# Designing a minibinder against a DUF523 domain-containing protein

The target is a DUF523 domain-containing protein from an Omnitrophica bacterium.

Target sequence: MSPAILVSSCLIGEKCAYDGRGRAVSVVKELCERFRCICVCPEMSGGLGCPREVHEIAGGSGEDILDGKARVLSLSGKVRTGHFMRGAKIALEKALQNSISVAILKRHSPSCGKNRIHAGKFDGTLRDGNGVTTALLLRHGIRVFSEDELENAAQALCASPIEK

Starting binder sequence: QEERVKELMKEHKEEADEIIEGIYEYRDDSDKMYEVLKEQYSRIGSFETLKEITEYLFEEMPIIDVSKSREALKRLEQ

Predicted complex (target, then binder):
């Protein structure tokens, strides 16, 4: 039985990114033909619309959001931290319910970004850190890969022990 | 009915957004959450609608503890 994967919905073509577009990646779609994919868009499930304003984490990273030390702001200055936390917890619950240990999430996103996220200046500047959902999943032992790390993701899925 | 509540949340999007943020921000403070709900009640104009939206959000947010927000909603109903 193939392990299930948690996947950002935009990476399989769902039009749920902030600008109303998909972000389809053919290799991700091919992985979802081989593995059972559970698709999430934490910003949408958290209650943000599509299209929506750009959001960035202000004052830190997703880890700092989980620790109550930072906030998520929209471009117009609205606080949306609760929306991002709701979406992250929904994604985590889906992962746990499906025994997921690997997630493939959209790079740079304030929710799904891995290692690099927008810096809260709304000017394209990046900083080191994870998005809110990525940070929460990592704290629960789920490995996260971006669409730039698909070879590593595939290796993680194939290296998992399988009962004989 | 879930479909009805989703339509109400679209109609009252700004108020629903404030409720979502309040549930998170004031999860340990029923007095502040009461003030949030009171303000959204006045903007929506119907306690039944406020209650339907808020209770749906309690069920859809698998956050550990909504007890303080439930307390605030009960106070406003009375």
């Amino acid at each position: 039985m193939s392990p299930a994967i948690l996947v950002s919905s935009c990476l399989i073509g769902e039009k749920c990114a902030y600008d109303g577009r998909g972000r389809a990646v053919s290799v991700v779609k091919e992985l979802c033909e081989r593995f059972r994919c559970i698709c999430v868009c934490p910003e949408m499930s958290g209650g943000l619309g599509c299209p929506r304003e750009v959001h960035e984490i202000a004052g830190g990273s997703g880890e700092d959001i989980l620790d109550g030390k930072a906030r998520v702001l929209s471009l117009s200055g609205k606080v949306r931290t609760g929306h991002f936390m709701r979406g992250a917890k929904i994604a985590l619950e889906k992962a746990l319910q499906n025994s997921i240990s690997v997630a493939i999430l959209k790079r740079h996103s304030p929710s799904c970004g891995k290692n690099r996220i927008h810096a809260g200046k709304f000017d394209g500047t990046l900083r080191d850190g994870n998005g809110v959902t990525t940070a929460l999943l990592l704290r629960h032992g789920i490995r996260v890969f971006s669409e730039d790390e698909l070879e590593n993701a595939a290796q993680a899925l194939c290296a998992s022990p399988i009962e004989k | 009915q879930e479909e009805r509540v989703k339509e109400l949340m679209k109609e009252h999007k700004e108020e629903a957004d404030e409720i979502i943020e309040g549930i998170y921000e004031y999860r340990d403070d029923s007095d502040k959450m009461y003030e949030v709900l009171k303000e959204q009640y006045s903007r929506i104009g119907s306690f039944e609608t406020l209650k339907e939206i808020t209770e749906y959000l309690f069920e859809e947010m698998p956050i550990i503890d909504v007890s303080k927000s439930r307390e605030a909603l009960k106070r406003l109903e009375q």

Every structure and binding effect described here is a computational prediction, not a measurement.

## 1. I20->V

What happens when the isoleucine at position 20, in the binder's helix 2, is shortened to valine?

Result: Predicted binding is essentially unchanged. Both side chains rest against target H83, so isoleucine's extra carbon seems dispensable. The starting design remains the parent, the best design so far, from which the next mutant is made and against which it is judged.

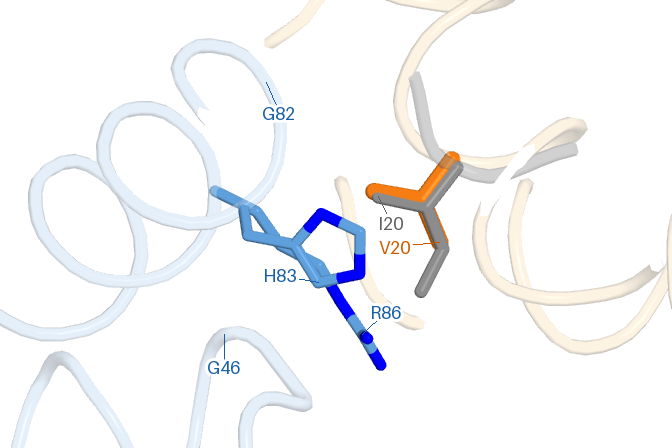
I20->V beside target G82, H83 and R86, with the old side chain in gray, the new one in orange and target residues in blue. In every panel, a dashed line is a polar contact in that particular model; the text counts only contacts that most of the models share.

## 2. D17->H

How does the binder fare with histidine in place of an aspartate on helix 2?

Result: Computed binding goes down. Binder D17 forms a salt bridge with target R80 and lies against target H83, to which it also hydrogen-bonds. Histidine has no negative charge to offer the arginine, a likely reason for the loss, though the mutant cannot be placed reliably on the target. The parent stays.

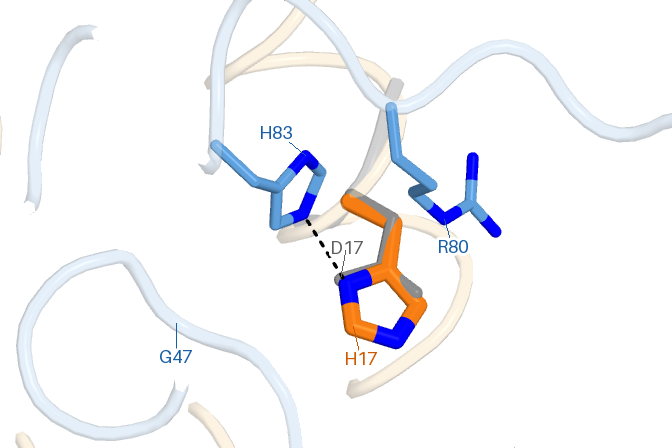
D17->H with target G47, R80 and H83.

## 3. I20->L + E21->K

What if two neighbours on helix 2 change together, isoleucine to leucine and glutamate to lysine?

Result: Predicted binding is much weaker. In the parent, binder I20 touches target H83, while binder E21 hydrogen-bonds to the backbone of target T81, G82 and H83 and to the H83 side chain. A carboxylate suits a run of backbone NH groups, whose hydrogen bonds lysine cannot accept. That makes E21->K the likelier cause, but neither mutation is isolated and the mutant's binding geometry is uncertain. Both are dropped.

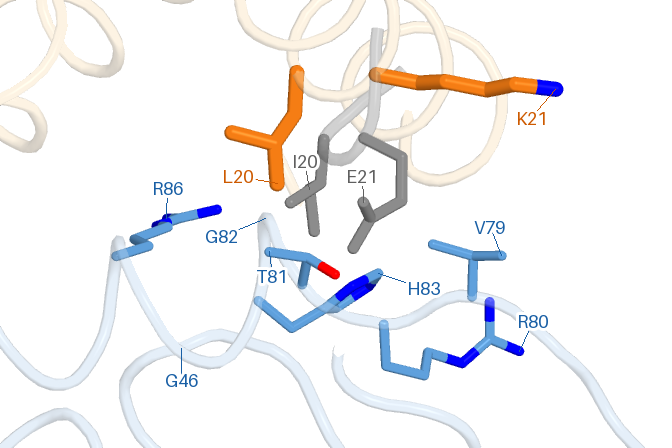
I20->L + E21->K near target V79 through H83 and R86.

## 4. Y24->W

Further along helix 2, does it matter whether the aromatic residue is tyrosine or tryptophan?

Result: Tryptophan is predicted to strengthen binding. It lies against the same target residues as tyrosine: T81, G82 and M85. Its broader ring system plausibly covers this patch better, since glycine leaves the backbone exposed and methionine is a good partner for aromatic rings. Elsewhere, binder E60 gains contact with target I90, and binder I63 with target L92. This mutant becomes the parent.

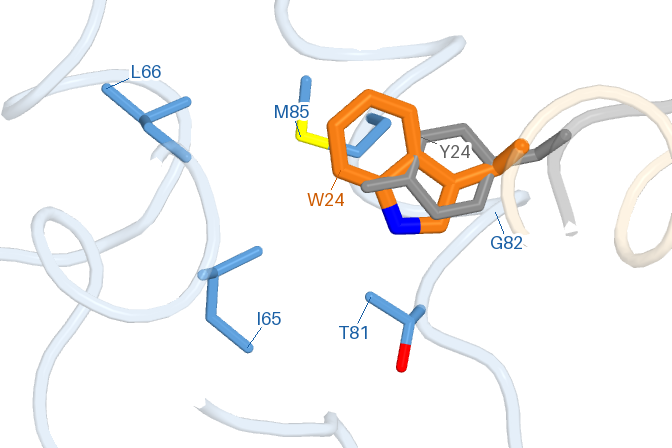
Y24->W with target I65, L66, T81, G82 and M85.

## 5. R27->S

What follows from trading a long, charged arginine for a small serine in the loop after helix 2?

Result: Predicted binding is weaker. Binder R27 only grazes target G68, and serine makes no lasting contact. The wider interface shifts too: binder E60, P62 and I63 lose contact with target I90, E93 and L92 respectively, while new contacts form with target G47, V79 and K89. The faint local contact hardly explains the loss, though the shift may contribute. R27 is kept.

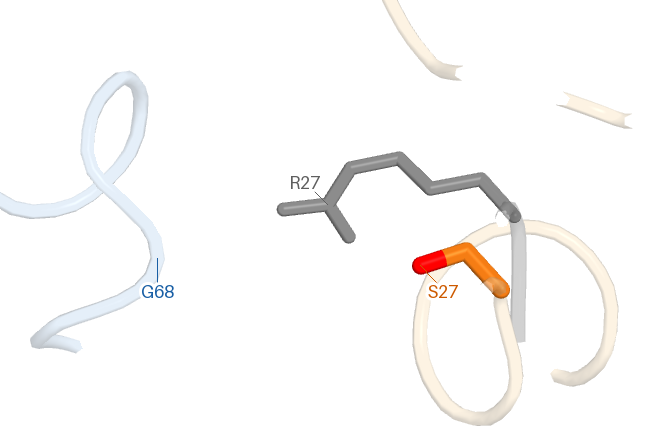
R27->S beside target G68.

## 6. D17->E + E21->Y

Suppose one acid on helix 2 grows by a carbon and another becomes tyrosine: what then?

Result: Computed binding goes down sharply. The parent's D17 pairs with target R80, and its E21 holds the target backbone from T81 to H83. A longer acid may misalign the salt bridge, and a bulky phenol is unlikely to reproduce a carboxylate's hydrogen bonds. The mutant has no dependable bound arrangement in which to check either idea, and it is set aside.

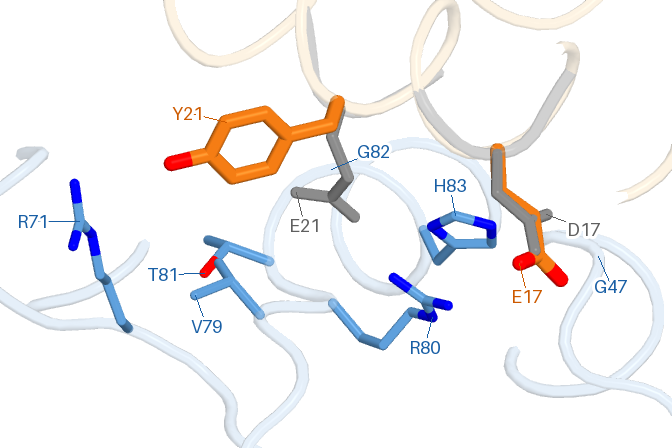
D17->E + E21->Y, laid onto the parent's pose, near target R71 and V79 through H83.

## 7. E39->K + E60->D

What comes of reversing a charge on helix 3 while shortening an acid on helix 4?

Result: Computed binding holds about level. Binder position 39 has no persistent contact with the target as either residue. Binder D60 keeps the salt bridge that E60 makes with target R86, although it no longer reaches target I90. Either acid appears able to serve that arginine. The parent is unchanged.

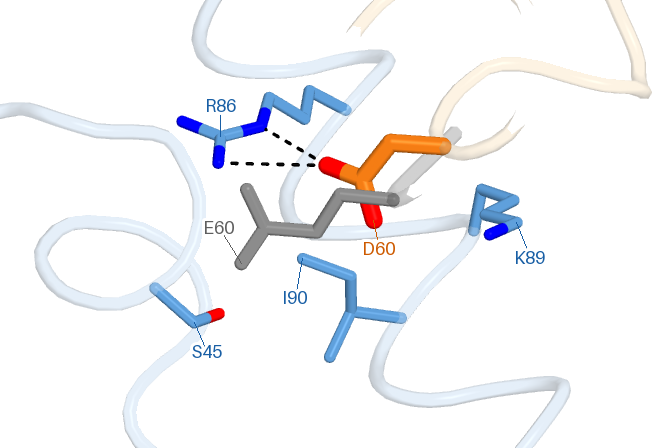
E60->D with target R86, K89 and I90.

## 8. E52->Q

Does it make a difference if a glutamate on helix 4 becomes its neutral amide?

Result: There is no appreciable change in predicted binding. Neither side chain at binder position 52 steadily engages the target, which probably explains the tolerance. Binder P62 loses contact with target E93 at no evident cost. The mutation is not carried forward.

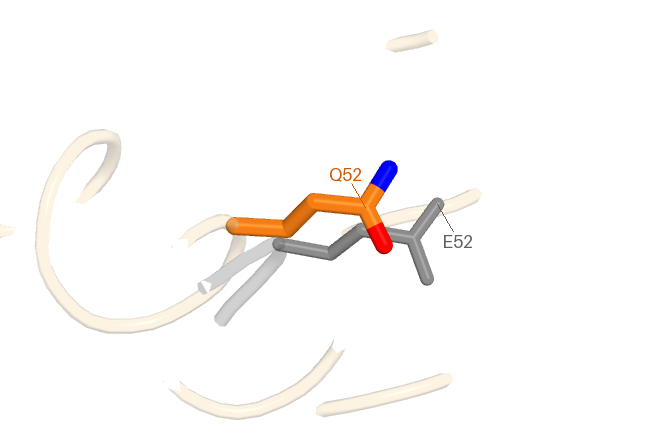
E52->Q, with no target residue close enough to be drawn.

## 9. E21->R

What does arginine do at position 21 of helix 2, with nothing else altered?

Result: This mutation is predicted to weaken binding greatly, and here the effect belongs to one position. Arginine donates hydrogen bonds where the target backbone from T81 to H83 appears to need an acceptor, and it would bring positive charge near target R80. This is an inference from the parent's contacts, since the mutant's placement is unreliable. Binder E21 stays.

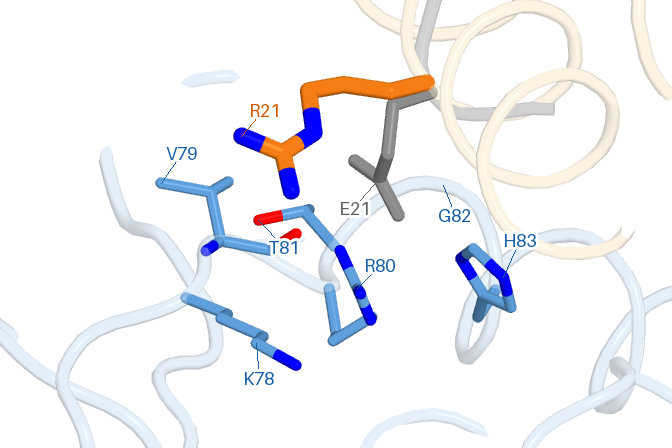
E21->R, laid onto the parent's pose, beside target K78 through H83.

## 10. E60->D + P62->S

How does the shorter acid on helix 4 fare when a proline in the following loop also becomes serine?

Result: Predicted binding is stronger. Binder D60 retains the salt bridge to target R86 and sits against both R86 and I90. Binder P62 leans on target E93, whereas serine just brushes target K89, and binder K13 gains a hydrogen bond to the backbone of target G47. Since E60->D makes little difference in mutant 7, a loop freed from proline's rigidity may be what helps, but P62->S is not tested alone. Both mutations enter the parent.

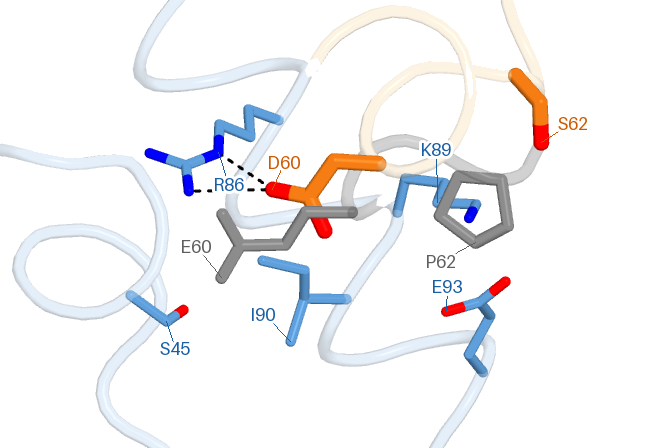
E60->D + P62->S with target R86, K89, I90 and E93.

## 11. I20->T + Y56->K

What if two positions become more polar, with threonine on helix 2 and lysine on helix 4?

Result: Computed binding goes up. In this parent, binder I20 touches target G82, H83 and R86, and threonine keeps only G82 and H83. Binder Y56 has a glancing contact with target R86 that lysine gives up. These contacts do not explain the gain, and neither mutation can take the credit alone. The double mutant is the new parent.

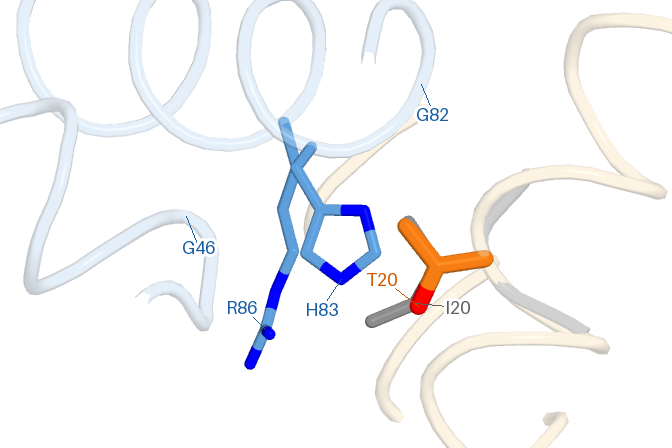
I20->T beside target G82, H83 and R86.

## 12. E21->D + R75->K

What is the effect of two swaps that preserve charge, one on helix 2 and one on helix 5?

Result: Predicted binding is far weaker. Binder D21 forms a salt bridge with target R80 and still hydrogen-bonds to the target H83 side chain, but the bonds to the backbone of T81, G82 and H83 disappear. Binder position 75 has no stable target contact before or after. The likely reading is that aspartate has the charge but lacks the reach. Neither mutation is kept.

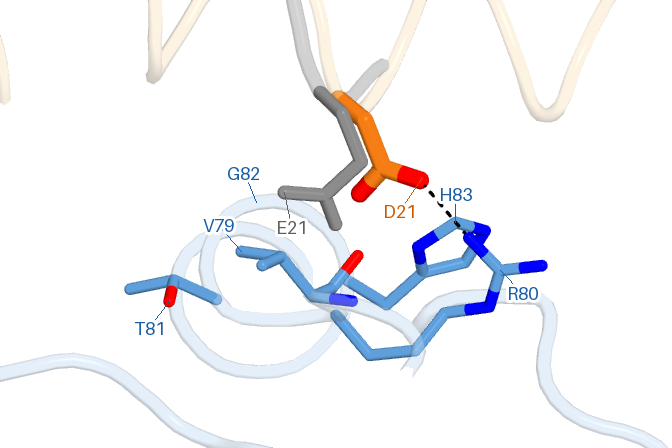
E21->D with target V79 through H83.

## 13. E21->Q + L57->P

And what about glutamine at position 21, together with proline for a leucine in helix 4?

Result: The pair is predicted to weaken binding severely. Binder Q21 still bonds to the backbone of target T81 and G82 but loses its hold on H83. Binder P57 stays against target R86 and adds a hydrogen bond through its own backbone, yet binder D60 loses its salt bridge to that arginine. Some new contacts appear, including binder F58 with target R86. An amide is a poorer acceptor than a carboxylate, and proline can distort a helix, so either mutation could be responsible. The parent stands.

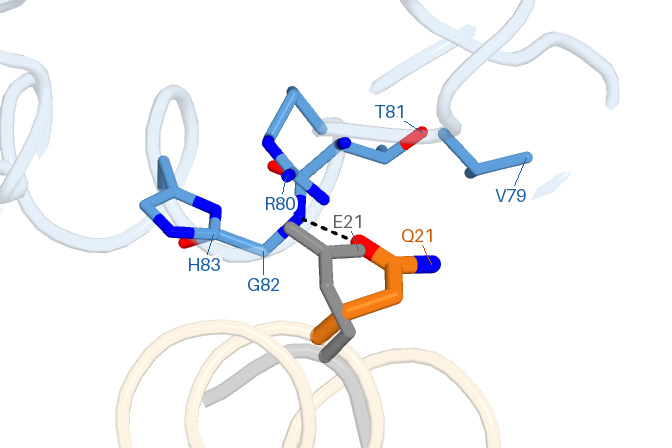
E21->Q with target V79 through H83.

## 14. L57->F + I64->V

How does the design respond to a larger hydrophobic residue on helix 4 and a smaller one in the following loop?

Result: Computed binding goes down steeply. Binder F57 meets target R86, as leucine does. Binder I64 skims target M85, while valine lies against target K89 instead. The ring may crowd its surroundings, or valine may cover too little surface, but the contacts give no clear reason for so large a loss. Both mutations are discarded.

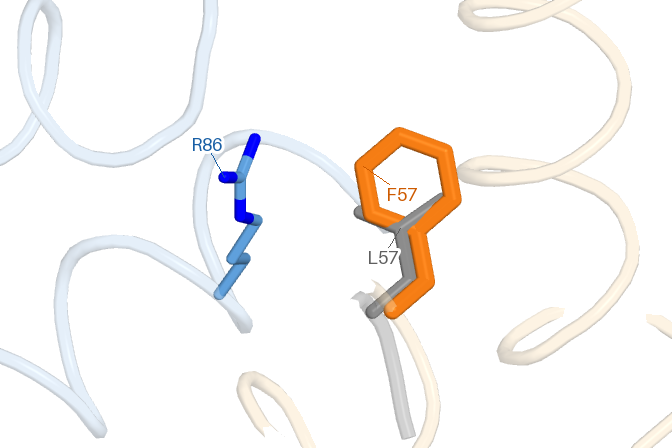
L57->F beside target R86.

## 15. M9->I

Over on helix 1, what happens when flexible methionine gives way to branched isoleucine?

Result: Predicted binding stays much the same. Either residue makes only marginal contact with target R86, suggesting that this binder position contributes little to the interface. The parent keeps M9.

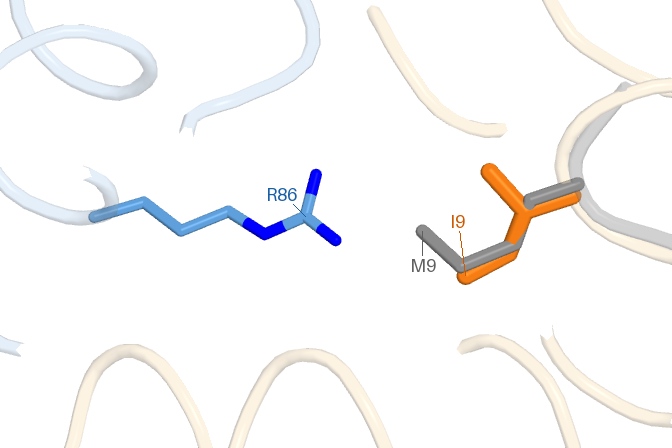
M9->I near target R86.

## 16. E25->M + D60->A

What if acids on helices 2 and 4 are both replaced with nonpolar residues?

Result: Predicted binding is much weaker. Binder E25 forms a salt bridge with target R71, whereas methionine finds no regular partner. Binder A60 still touches target R86 but loses the salt bridge and the contact with target I90. Leaving both arginines without these acidic partners probably accounts for the drop, although the share of each mutation is unknown. The acids are retained.

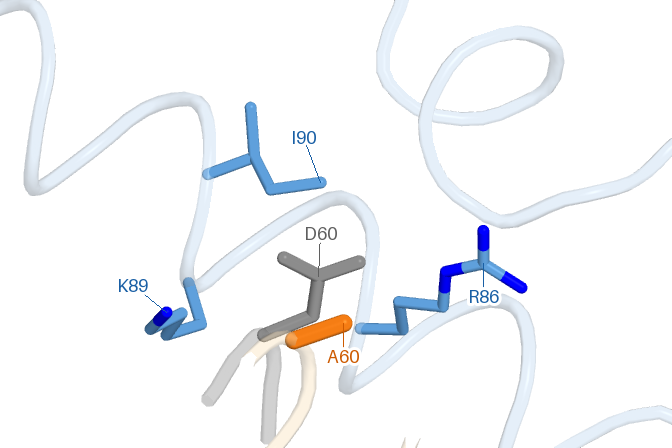
D60->A with target R86, K89 and I90.

## 17. I64->W

What does a bulky tryptophan do in place of isoleucine at position 64, in the loop after helix 4?

Result: Computed binding goes up. Where binder I64 scarcely reaches target M85, tryptophan settles against target L66, M85, K89 and L136 and hydrogen-bonds to the M85 backbone. The indole seems well matched here, offering a wide nonpolar face and an NH donor. The backbone of binder E59 also gains a hydrogen bond to target K89, while binder I63 loses contact with target L136. This mutant becomes the parent.

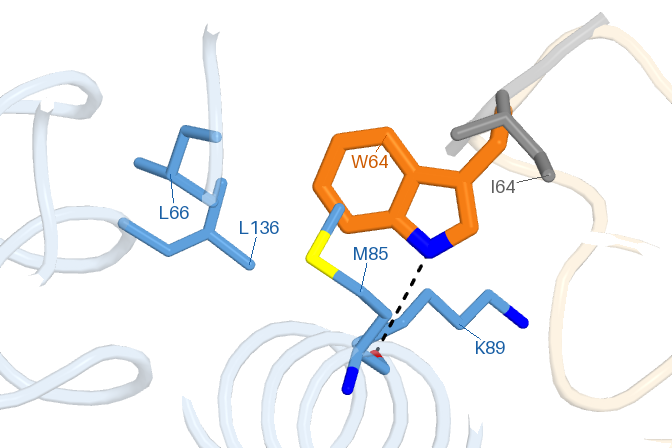
I64->W among target L66, M85, K89 and L136.

## 18. E21->D + W24->Y

With W64 in place, what comes of shortening the acid at position 21 and returning position 24 to tyrosine?

Result: Together they are predicted to weaken binding greatly. Binder D21 pairs with target R80 but gives up the hydrogen bonds to T81, G82 and H83. Binder Y24 touches target V79 and T81 and bonds to the backbone of target A70, leaving G82 and M85. Even binder W64 loses its bond to target M85 and its contacts with K89 and L136, which suggests a wider shift. Mutants 4 and 12 give reason to suspect both mutations, and neither is adopted.

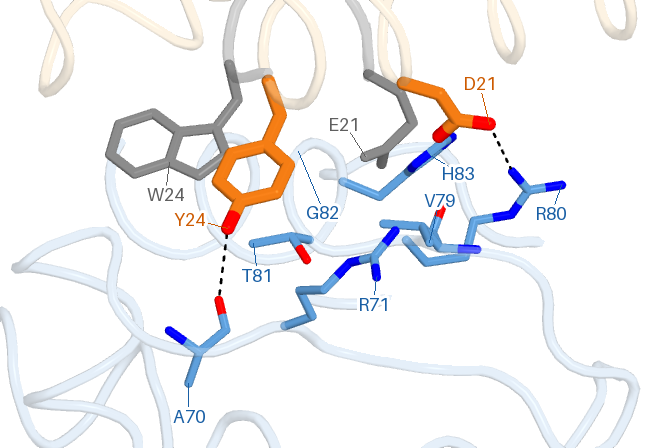
E21->D + W24->Y with target A70, R71 and V79 through H83.

## The resulting design and the target's preferences

The best design is mutant 17, which carries I20->T + Y24->W + Y56->K + E60->D + P62->S + I64->W. Its predicted binding is far stronger than that of the starting design, and its interface is modelled with confidence.

Final binder sequence: QEERVKELMKEHKEEADEITEGIWEYRDDSDKMYEVLKEQYSRIGSFETLKEITEKLFEDMSIWDVSKSREALKRLEQ

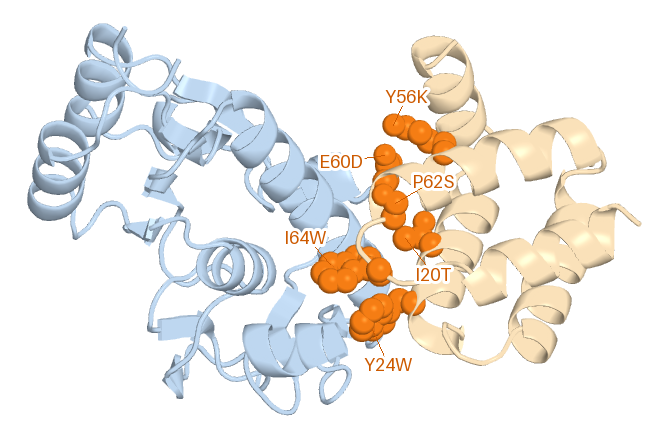
The whole final complex, with the target in pale blue, the binder in pale orange and side chains that differ from the start as orange spheres.

Above all, the predictions favor glutamate at binder position 21, where its length and charge appear to suit the target backbone from T81 to H83. Every mutant that replaces it has much weaker predicted binding, although only arginine is tested alone. They also favor acids facing the target's arginines: binder D17 for R80, E25 for R71, and aspartate or glutamate at position 60 for R86. The cost of removing the latter two acids is seen only jointly.

Tryptophan is favored at binder positions 24 and 64, each on the evidence of a single mutation. W24 covers target T81, G82 and M85, while W64 meets target L66, M85, K89 and L136. Binder position 20 accepts the small branched side chains of valine and threonine, and the gains with T20, K56 and S62 all come from paired mutations. Binder positions 9, 39 and 52 tolerate the changes tried.

The predictions argue against shortening E21 or reversing its charge, removing the interface acids, and trimming R27 to serine. They also suggest keeping leucine at binder position 57, since proline and phenylalanine each appear there in a double mutant with much weaker computed binding.